Engineer: The surface our binder covers is a helical patch on a carbonic anhydrase from Boletales, where charged side chains surround a few nonpolar ones. The minibinder has 73 residues.

The target sequence is: MVDFVKANNTFVSQHSEKMHEVSKLGPPPSEHLIVLTCMDARLNPFKFLGLNEGEAHVIRNGGGYAKDALNSIILSQQFLQTRSIAVIHHTDCGMTHFTVPELRHKILETHVGKLSPDKASQVKKEYVELEERQAFRPFKDVDESVKEDVQFLKVNPMVKSEEGSITGWVYETESGKIRRVV

The starting binder is: MSEARRELLRFIEKHLDPDDKEIALELFDRAIRTGSERIARKLEIYLAVDGYDVEEDEEVEKIYSLLLERISQ

Computed backbone of the complex, before any changes:
Amino acid sequence: MVDFVKANNTFVSQHSEKMHEVSKLGPPPSEHLIVLTCMDARLNPFKFLGLNEGEAHVIRNGGGYAKDALNSIILSQQFLQTRSIAVIHHTDCGMTHFTVPELRHKILETHVGKLSPDKASQVKKEYVELEERQAFRPFKDVDESVKEDVQFLKVNPMVKSEEGSITGWVYETESGKIRRVV
Amino acid sequence: MSEARRELLRFIEKHLDPDDKEIALELFDRAIRTGSERIARKLEIYLAVDGYDVEEDEEVEKIYSLLLERISQ
């Protein structure tokens, strides 16, 4: 069990001088960089990219999925001066372990079976909206998933993209190495 | 009444509970009225939620195909 207060007290005591310097930073990241990657607990993007506080926005979700991160990317670029985006997916991603029908079945089995008719109907309606918007994107080929997401960002008129500013990578979970895909 | 609507009515009478029938019909009629493929897609997903997936059920696949033809003109 994690004791957040005890862990934070240790963190503060060990980093007081660094936190003084961090307190002088403003919200815009100094590298003008967005990193979009998976929320998988085995990934530590600050560590494997050598990023320090204040240097980049790091956005995390299920699979490093660009469509699900679009609103954060727009805010980052429009208000916080980011220009480049690194999309990083990873091997052995949880999103390779199921299909949309399997996900649908699991979500609805979990939520509908013991709900009142009104709440069951609400869950079905909300799920229909999620799937229609492609809120979840399982994939089979990690290299292709990166290419798809980079392309989605490049062609989206609400996303700023200069030549070469949107790159795609794969983090190899077994080794910690990254490799360029686009 | 269109062929698509007749096929839907036949399907829902055989397979769906009354509340689900109303929702399926509302989605179908709205997709036709608006010409919206997004609303047609919602009907497809709604039937899949109840266990009638277009990839596994020939009746649902036929209904969906007829609906898309109707709204694409």

How do they meet?

Analyst: All structures and binding effects here are computed predictions, not measurements. Residues numbered above 100 are the target's, and the others we discuss are the binder's.

Binder helix 3 supplies most of the contacts. I45 rests against V128, E131 and E132, Y46 against K124 and V128, A48 against R104, and V49 among R104, L108, K124 and Y127. Salt bridges join R38 to E132, R41 to E131, K42 to E129 and D50 to K124. D20 on helix 2 also pairs with K124, and D53 in a loop with R104. Each trial is compared with the parent, the best design so far.

Engineer: What does D50S do?

Analyst: Predicted binding is improved, and this becomes the parent. Serine replaces the salt bridge to K124 with a hydrogen bond, while I45 gains contact with Y127 and Y46 with K125. Since D20 already pairs with K124, a small neutral partner may suit that lysine better than a second carboxylate.

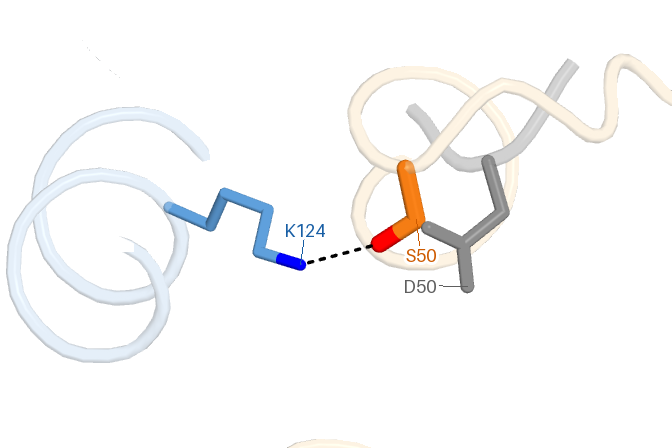
D50S beside target K124, with the old side chain gray, the new one orange and target residues blue. Throughout, dashed lines are the polar contacts of just the one model drawn; only those that persist from model to model count as bonds in the text.

Engineer: And R41A with I45L?

Analyst: The pair is disfavored by the calculation. Alanine removes a positive charge near R104 but also the salt bridge to E131. Leucine keeps V128 and E131, trading Y127 and E132 for R104, while A48 and D53 lose their contacts with that arginine. Either the missing charge pair or the altered packing could be responsible.

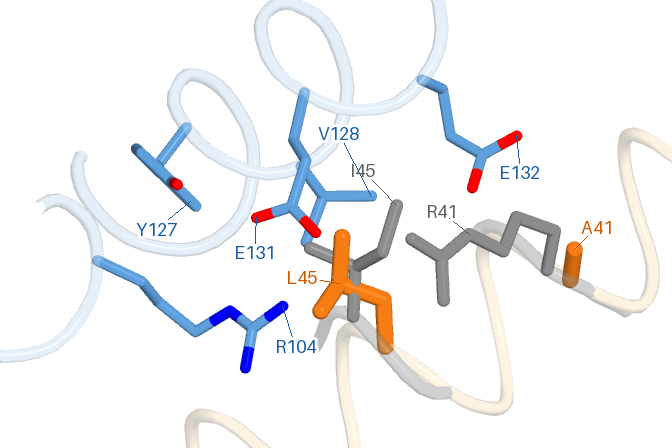
R41A and I45L with target R104, Y127, V128, E131 and E132.

Engineer: How about R38E and V49S?

Analyst: Predicted binding is sharply reduced, and the binder cannot be placed reliably. In the parent, R38 pairs with E132 and V49 lies against K124 and Y127. Glutamate might repel E132, and serine would offer less nonpolar surface, but both explanations are inferences from the parent alone.

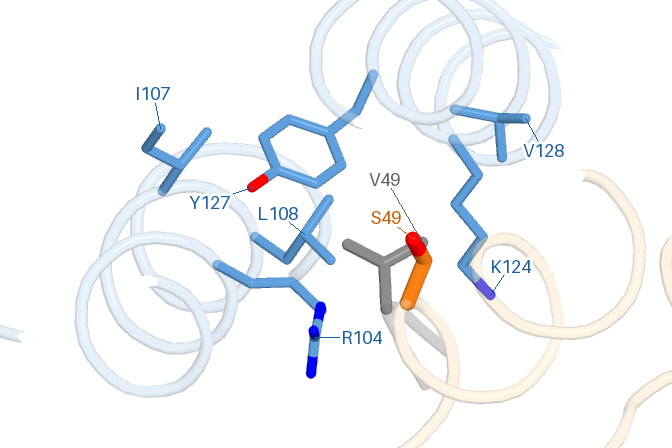
V49S among target R104, L108, K124 and Y127.

Engineer: What happens with E3R and L27Y?

Analyst: That variant is predicted to bind more tightly, so both mutations carry forward. Position 3 on helix 1 makes no lasting target contact before or after. On helix 2, tyrosine grazes K125, V128 and E129, where leucine has no stable contact, and Y46 gains a hydrogen bond to S121. Tyrosine's longer reach may help, though the trial does not separate it from the charge reversal.

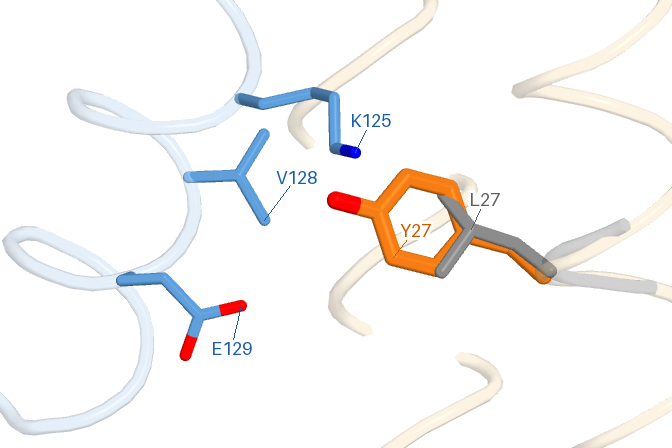
L27Y near target K125, V128 and E129.

Engineer: What about I23T on that same helix?

Analyst: Predicted binding is essentially unchanged, and the parent keeps I23. Threonine preserves the packing against K125 and forms a hydrogen bond to S121, while D20 loses its own bond to that serine. The gain and loss may cancel.

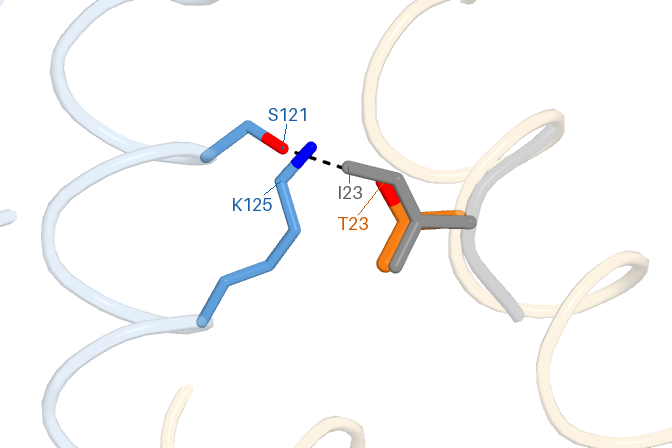
I23T beside target S121 and K125.

Engineer: How do I45L and Y46L fare together?

Analyst: They are strongly disfavored by the calculation. Position 45 loses Y127. Position 46 retains K124 but gives up K125, V128 and the S121 hydrogen bond, as might be expected without a ring or hydroxyl. New packing of Y27 with V128 and V49 with R104 apparently cannot compensate, suggesting that shape matters here as well as hydrophobicity.

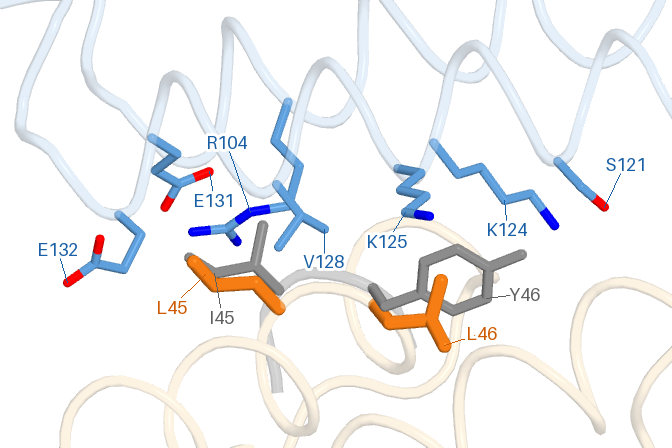
I45L and Y46L with target S121, K124, K125, V128, E131 and E132.

Engineer: And K42N with V49R?

Analyst: This design is predicted to bind far more weakly, and no dependable arrangement of the complex emerges. The parent's K42 lies along V128 and E132 and pairs with E129, a salt bridge asparagine cannot make. V49 sits against I107, K124 and Y127, where arginine would bring bulk and positive charge beside a lysine. Either could disrupt the interface.

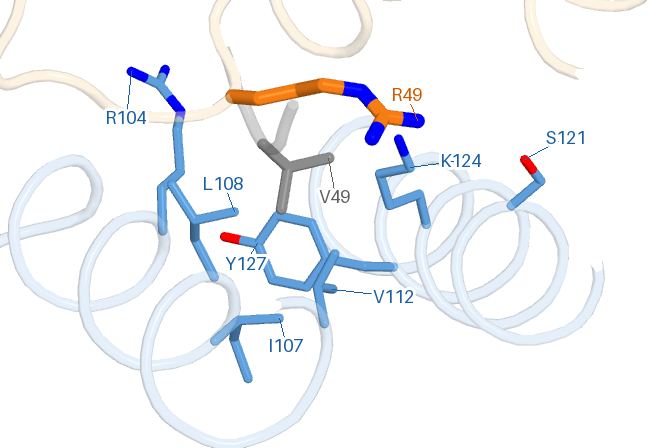
V49R, laid onto the parent's pose, among target R104, I107, L108, K124 and Y127.

Engineer: What comes of D20Y and R38N?

Analyst: Predicted binding is greatly reduced. Tyrosine touches S121 and hydrogen-bonds to the backbone of P117, but aspartate's K124 salt bridge and S121 hydrogen bond are gone. Asparagine only skims E132, where arginine packs and forms a salt bridge. Y46 also loses its S121 bond and K125 contact, although V49 gains R104. Removing charge pairs at both ends of the patch is a plausible cause.

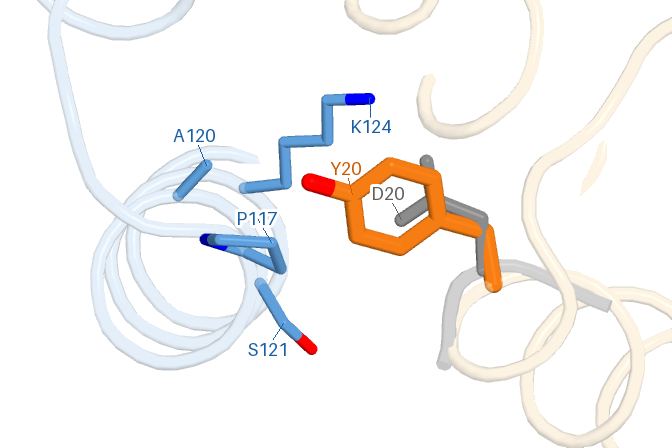
D20Y near target P117, A120, S121 and K124.

Engineer: What does the loop mutation D17E do?

Analyst: It leaves predicted binding about the same and is not kept. Aspartate only brushes P117, and glutamate has no persistent contact, so little seems to depend on the length of this acidic side chain.

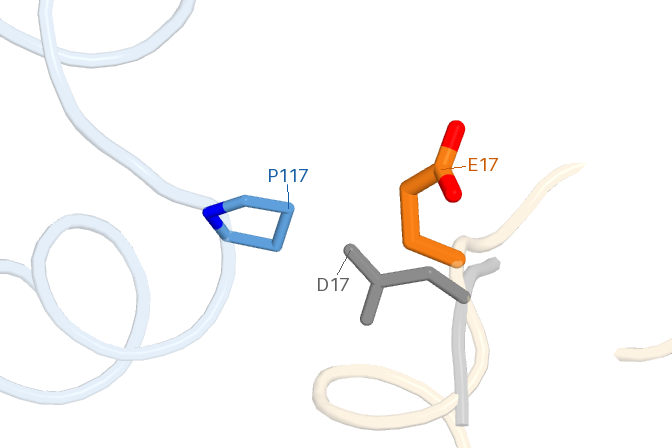
D17E near target P117.

Engineer: How about I23Y with Y27L?

Analyst: The combination is predicted to bind more weakly. Position 23 still meets K125, but leucine loses Y27's light contacts with K125, V128 and E129. The bond from D20 to S121 and the packing of Y46 against K125 also disappear. This fits a useful role for Y27, though the added bulk at 23 could also be the cause.

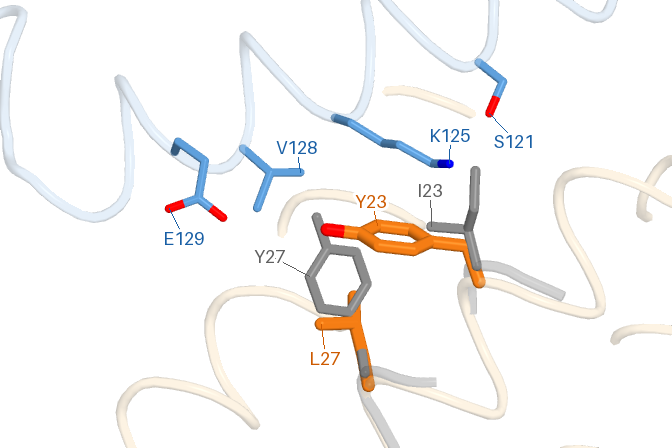
I23Y and Y27L with target S121, K125, V128 and E129.

Engineer: And I23V with G35K?

Analyst: Predicted binding is roughly unchanged, so the parent stays. Valine maintains the contact with K125, and loop position 35 has no regular target partner as either residue. D17 settles against P117, while D20 again loses its S121 hydrogen bond without an evident net cost.

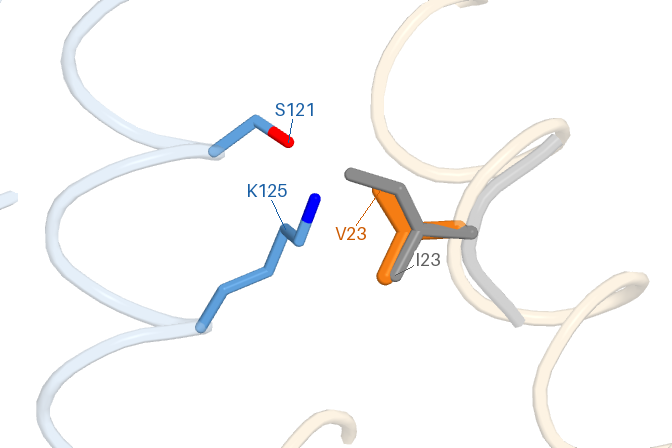
I23V beside target S121 and K125.

Engineer: What is the result for Y46Q and S50Y?

Analyst: The calculation strongly disfavors them. Glutamine merely grazes V128, giving up Y46's packing across K124, K125 and V128 and its bond to S121. Position 50 still hydrogen-bonds to K124. Despite gains elsewhere, including a salt bridge from D17 to K124, I23 loses K125 and I45 loses Y127. A ring one helical turn away seems no substitute for the ring at 46.

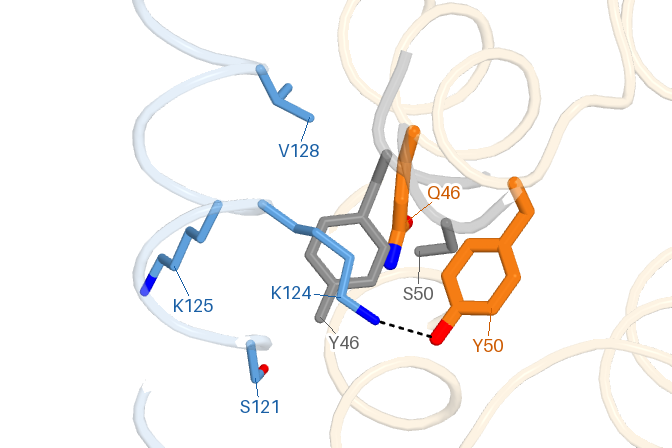
Y46Q and S50Y with target S121, K124, K125 and V128.

Engineer: What about A48Y alone?

Analyst: Predicted binding is reduced by a large margin. Tyrosine touches R104 as alanine does, but D53 loses its salt bridge to that arginine, I45 loses E132, and Y46 loses its bond to S121. Y27 gains V128 packing and an E129 hydrogen bond, and D17 rests on P117. The likely reading is that the ring crowds R104 and shifts the binder, at a cost those gains do not cover.

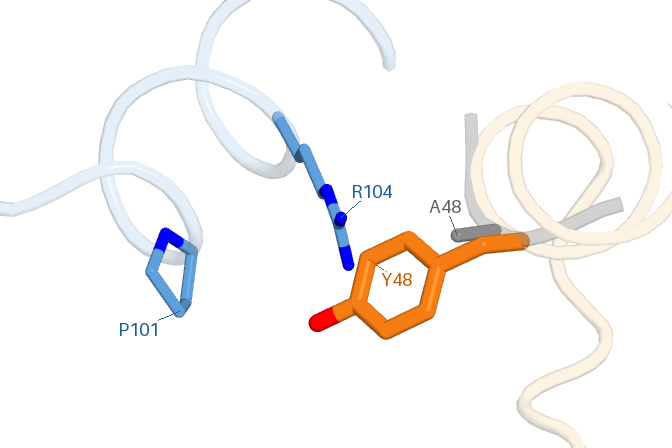
A48Y beside target P101 and R104.

Engineer: How do D17N and P18E fare?

Analyst: They are favored by the calculation, and both join the parent. N17 brushes P117 just as aspartate does, and position 18 on helix 2 has no sustained target contact either way. The contacts do not explain this gain.

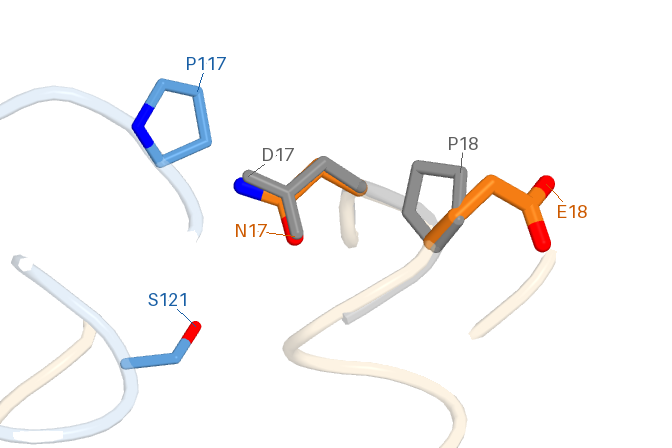
D17N and P18E with target P117 and S121.

Engineer: And D20E with R41A?

Analyst: That variant is predicted to bind much more weakly. Glutamate keeps the K124 salt bridge, but both it and Y46 lack the parent's bonds to S121. Alanine removes R41's faint contact with E132. D19 stops packing against D118 and sits near it with like charge, and K42 loses its packing with E129. The longer acid may displace this edge, but R41A also appears in an earlier disfavored pair, so neither mutation can be singled out.

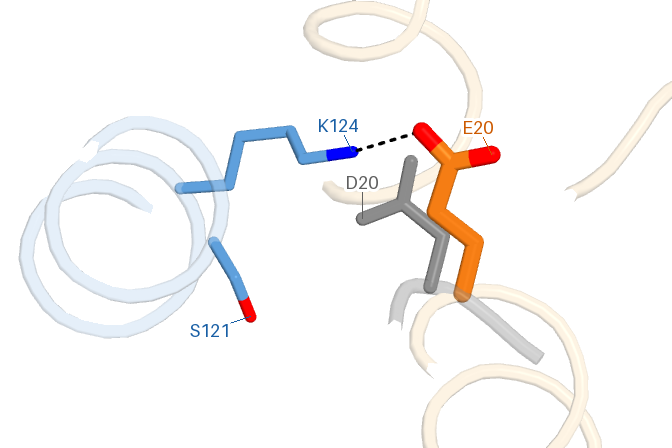
D20E beside target S121 and K124.

Engineer: What happens with K42A and A48L?

Analyst: They are heavily disfavored by the calculation. A42 loses the E129 salt bridge and scarcely reaches V128 and E132, while L48 still meets R104. V49 gains L108, but I45 loses Y127 and E132, and Y46 its S121 bond. Lysine probably contributes both its charge and its long carbon chain, and bulk at 48 may again be a burden.

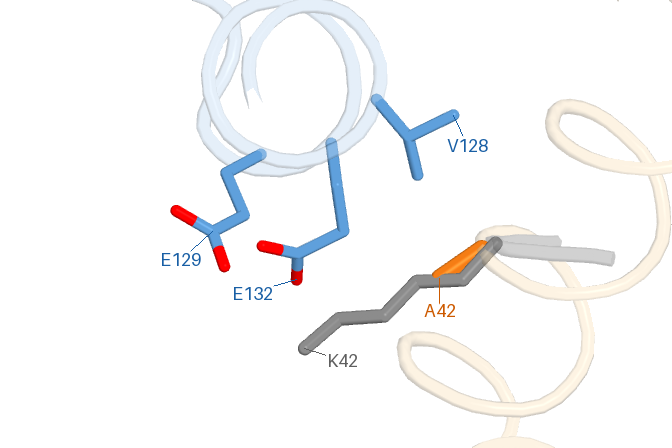
K42A with target V128, E129 and E132.

Engineer: What about Y27H together with A48Y?

Analyst: Predicted binding is severely reduced, with no trustworthy placement from which to read new contacts. In the parent, Y27 skims K125, V128 and E129, and A48 abuts R104. A48Y is strongly disfavored alone and may account for this, leaving histidine's effect unknown.

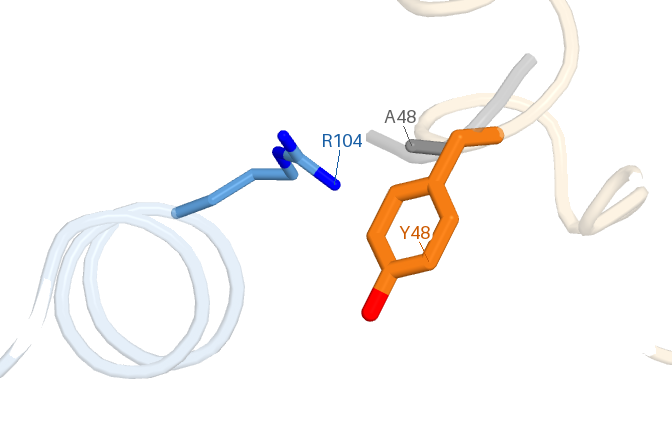
A48Y near target R104.

Engineer: And I23V with Y46Q?

Analyst: This pair is predicted to bind far more weakly. V23 only brushes S121, whereas isoleucine rests against S121 and K125. Q46 keeps V128 but loses K124 and the S121 bond. I45 also loses Y127 and S50 its bond to K124, although Y27 gains packing with V128 and V49 with L108. Because I23V is tolerated alongside G35K, losing the tyrosine is the likelier cause.

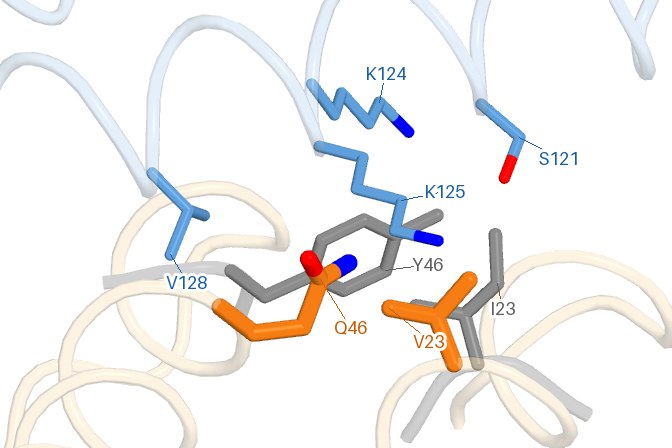
Y46Q and I23V with target S121, K124, K125 and V128.

Engineer: Which design comes out best overall?

Analyst: The one carrying E3R, D17N, P18E, L27Y and D50S. Its predicted binding is greatly improved over the start, and its interface is modelled with confidence.

Its sequence is: MSRARRELLRFIEKHLNEDDKEIALEYFDRAIRTGSERIARKLEIYLAVSGYDVEEDEEVEKIYSLLLERISQ

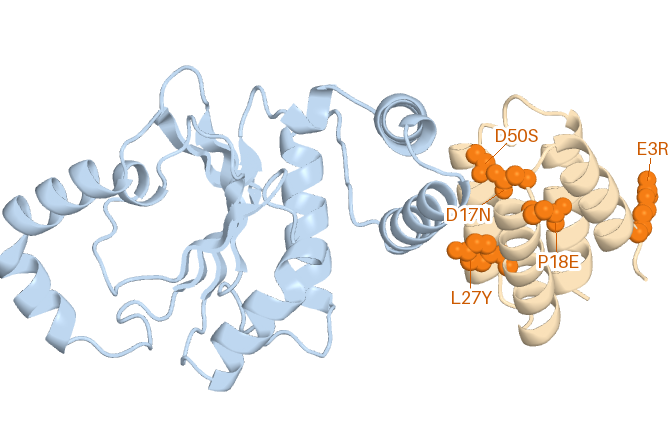
The final complex, with the target pale blue, the binder pale orange and side chains that differ from the start as orange spheres.

Engineer: So what does this target want from a binder?

Analyst: The predictions favor a closely fitted nonpolar face on helix 3: branched I45 against Y127 and V128, aromatic Y46 across K124 and V128 with a hydrogen bond to S121, compact V49 against R104, K124 and Y127, and small A48 beside R104. Around it they favor complementary charges, with D20 at K124, D53 at R104, K42 at E129 and R38 near E132, while neutral serine is preferred to aspartate at 50. On helix 2, position 23 accepts isoleucine, valine or threonine, and tyrosine appears useful at 27.

The clearest thing to avoid is a bulky residue at 48. The calculation also disfavors variants that remove the ring at 46, put leucine at 45, make 49 polar or charged, or alter the charged residues at 20, 38, 41 and 42. Those lessons come from paired mutations, so each position's share is less certain.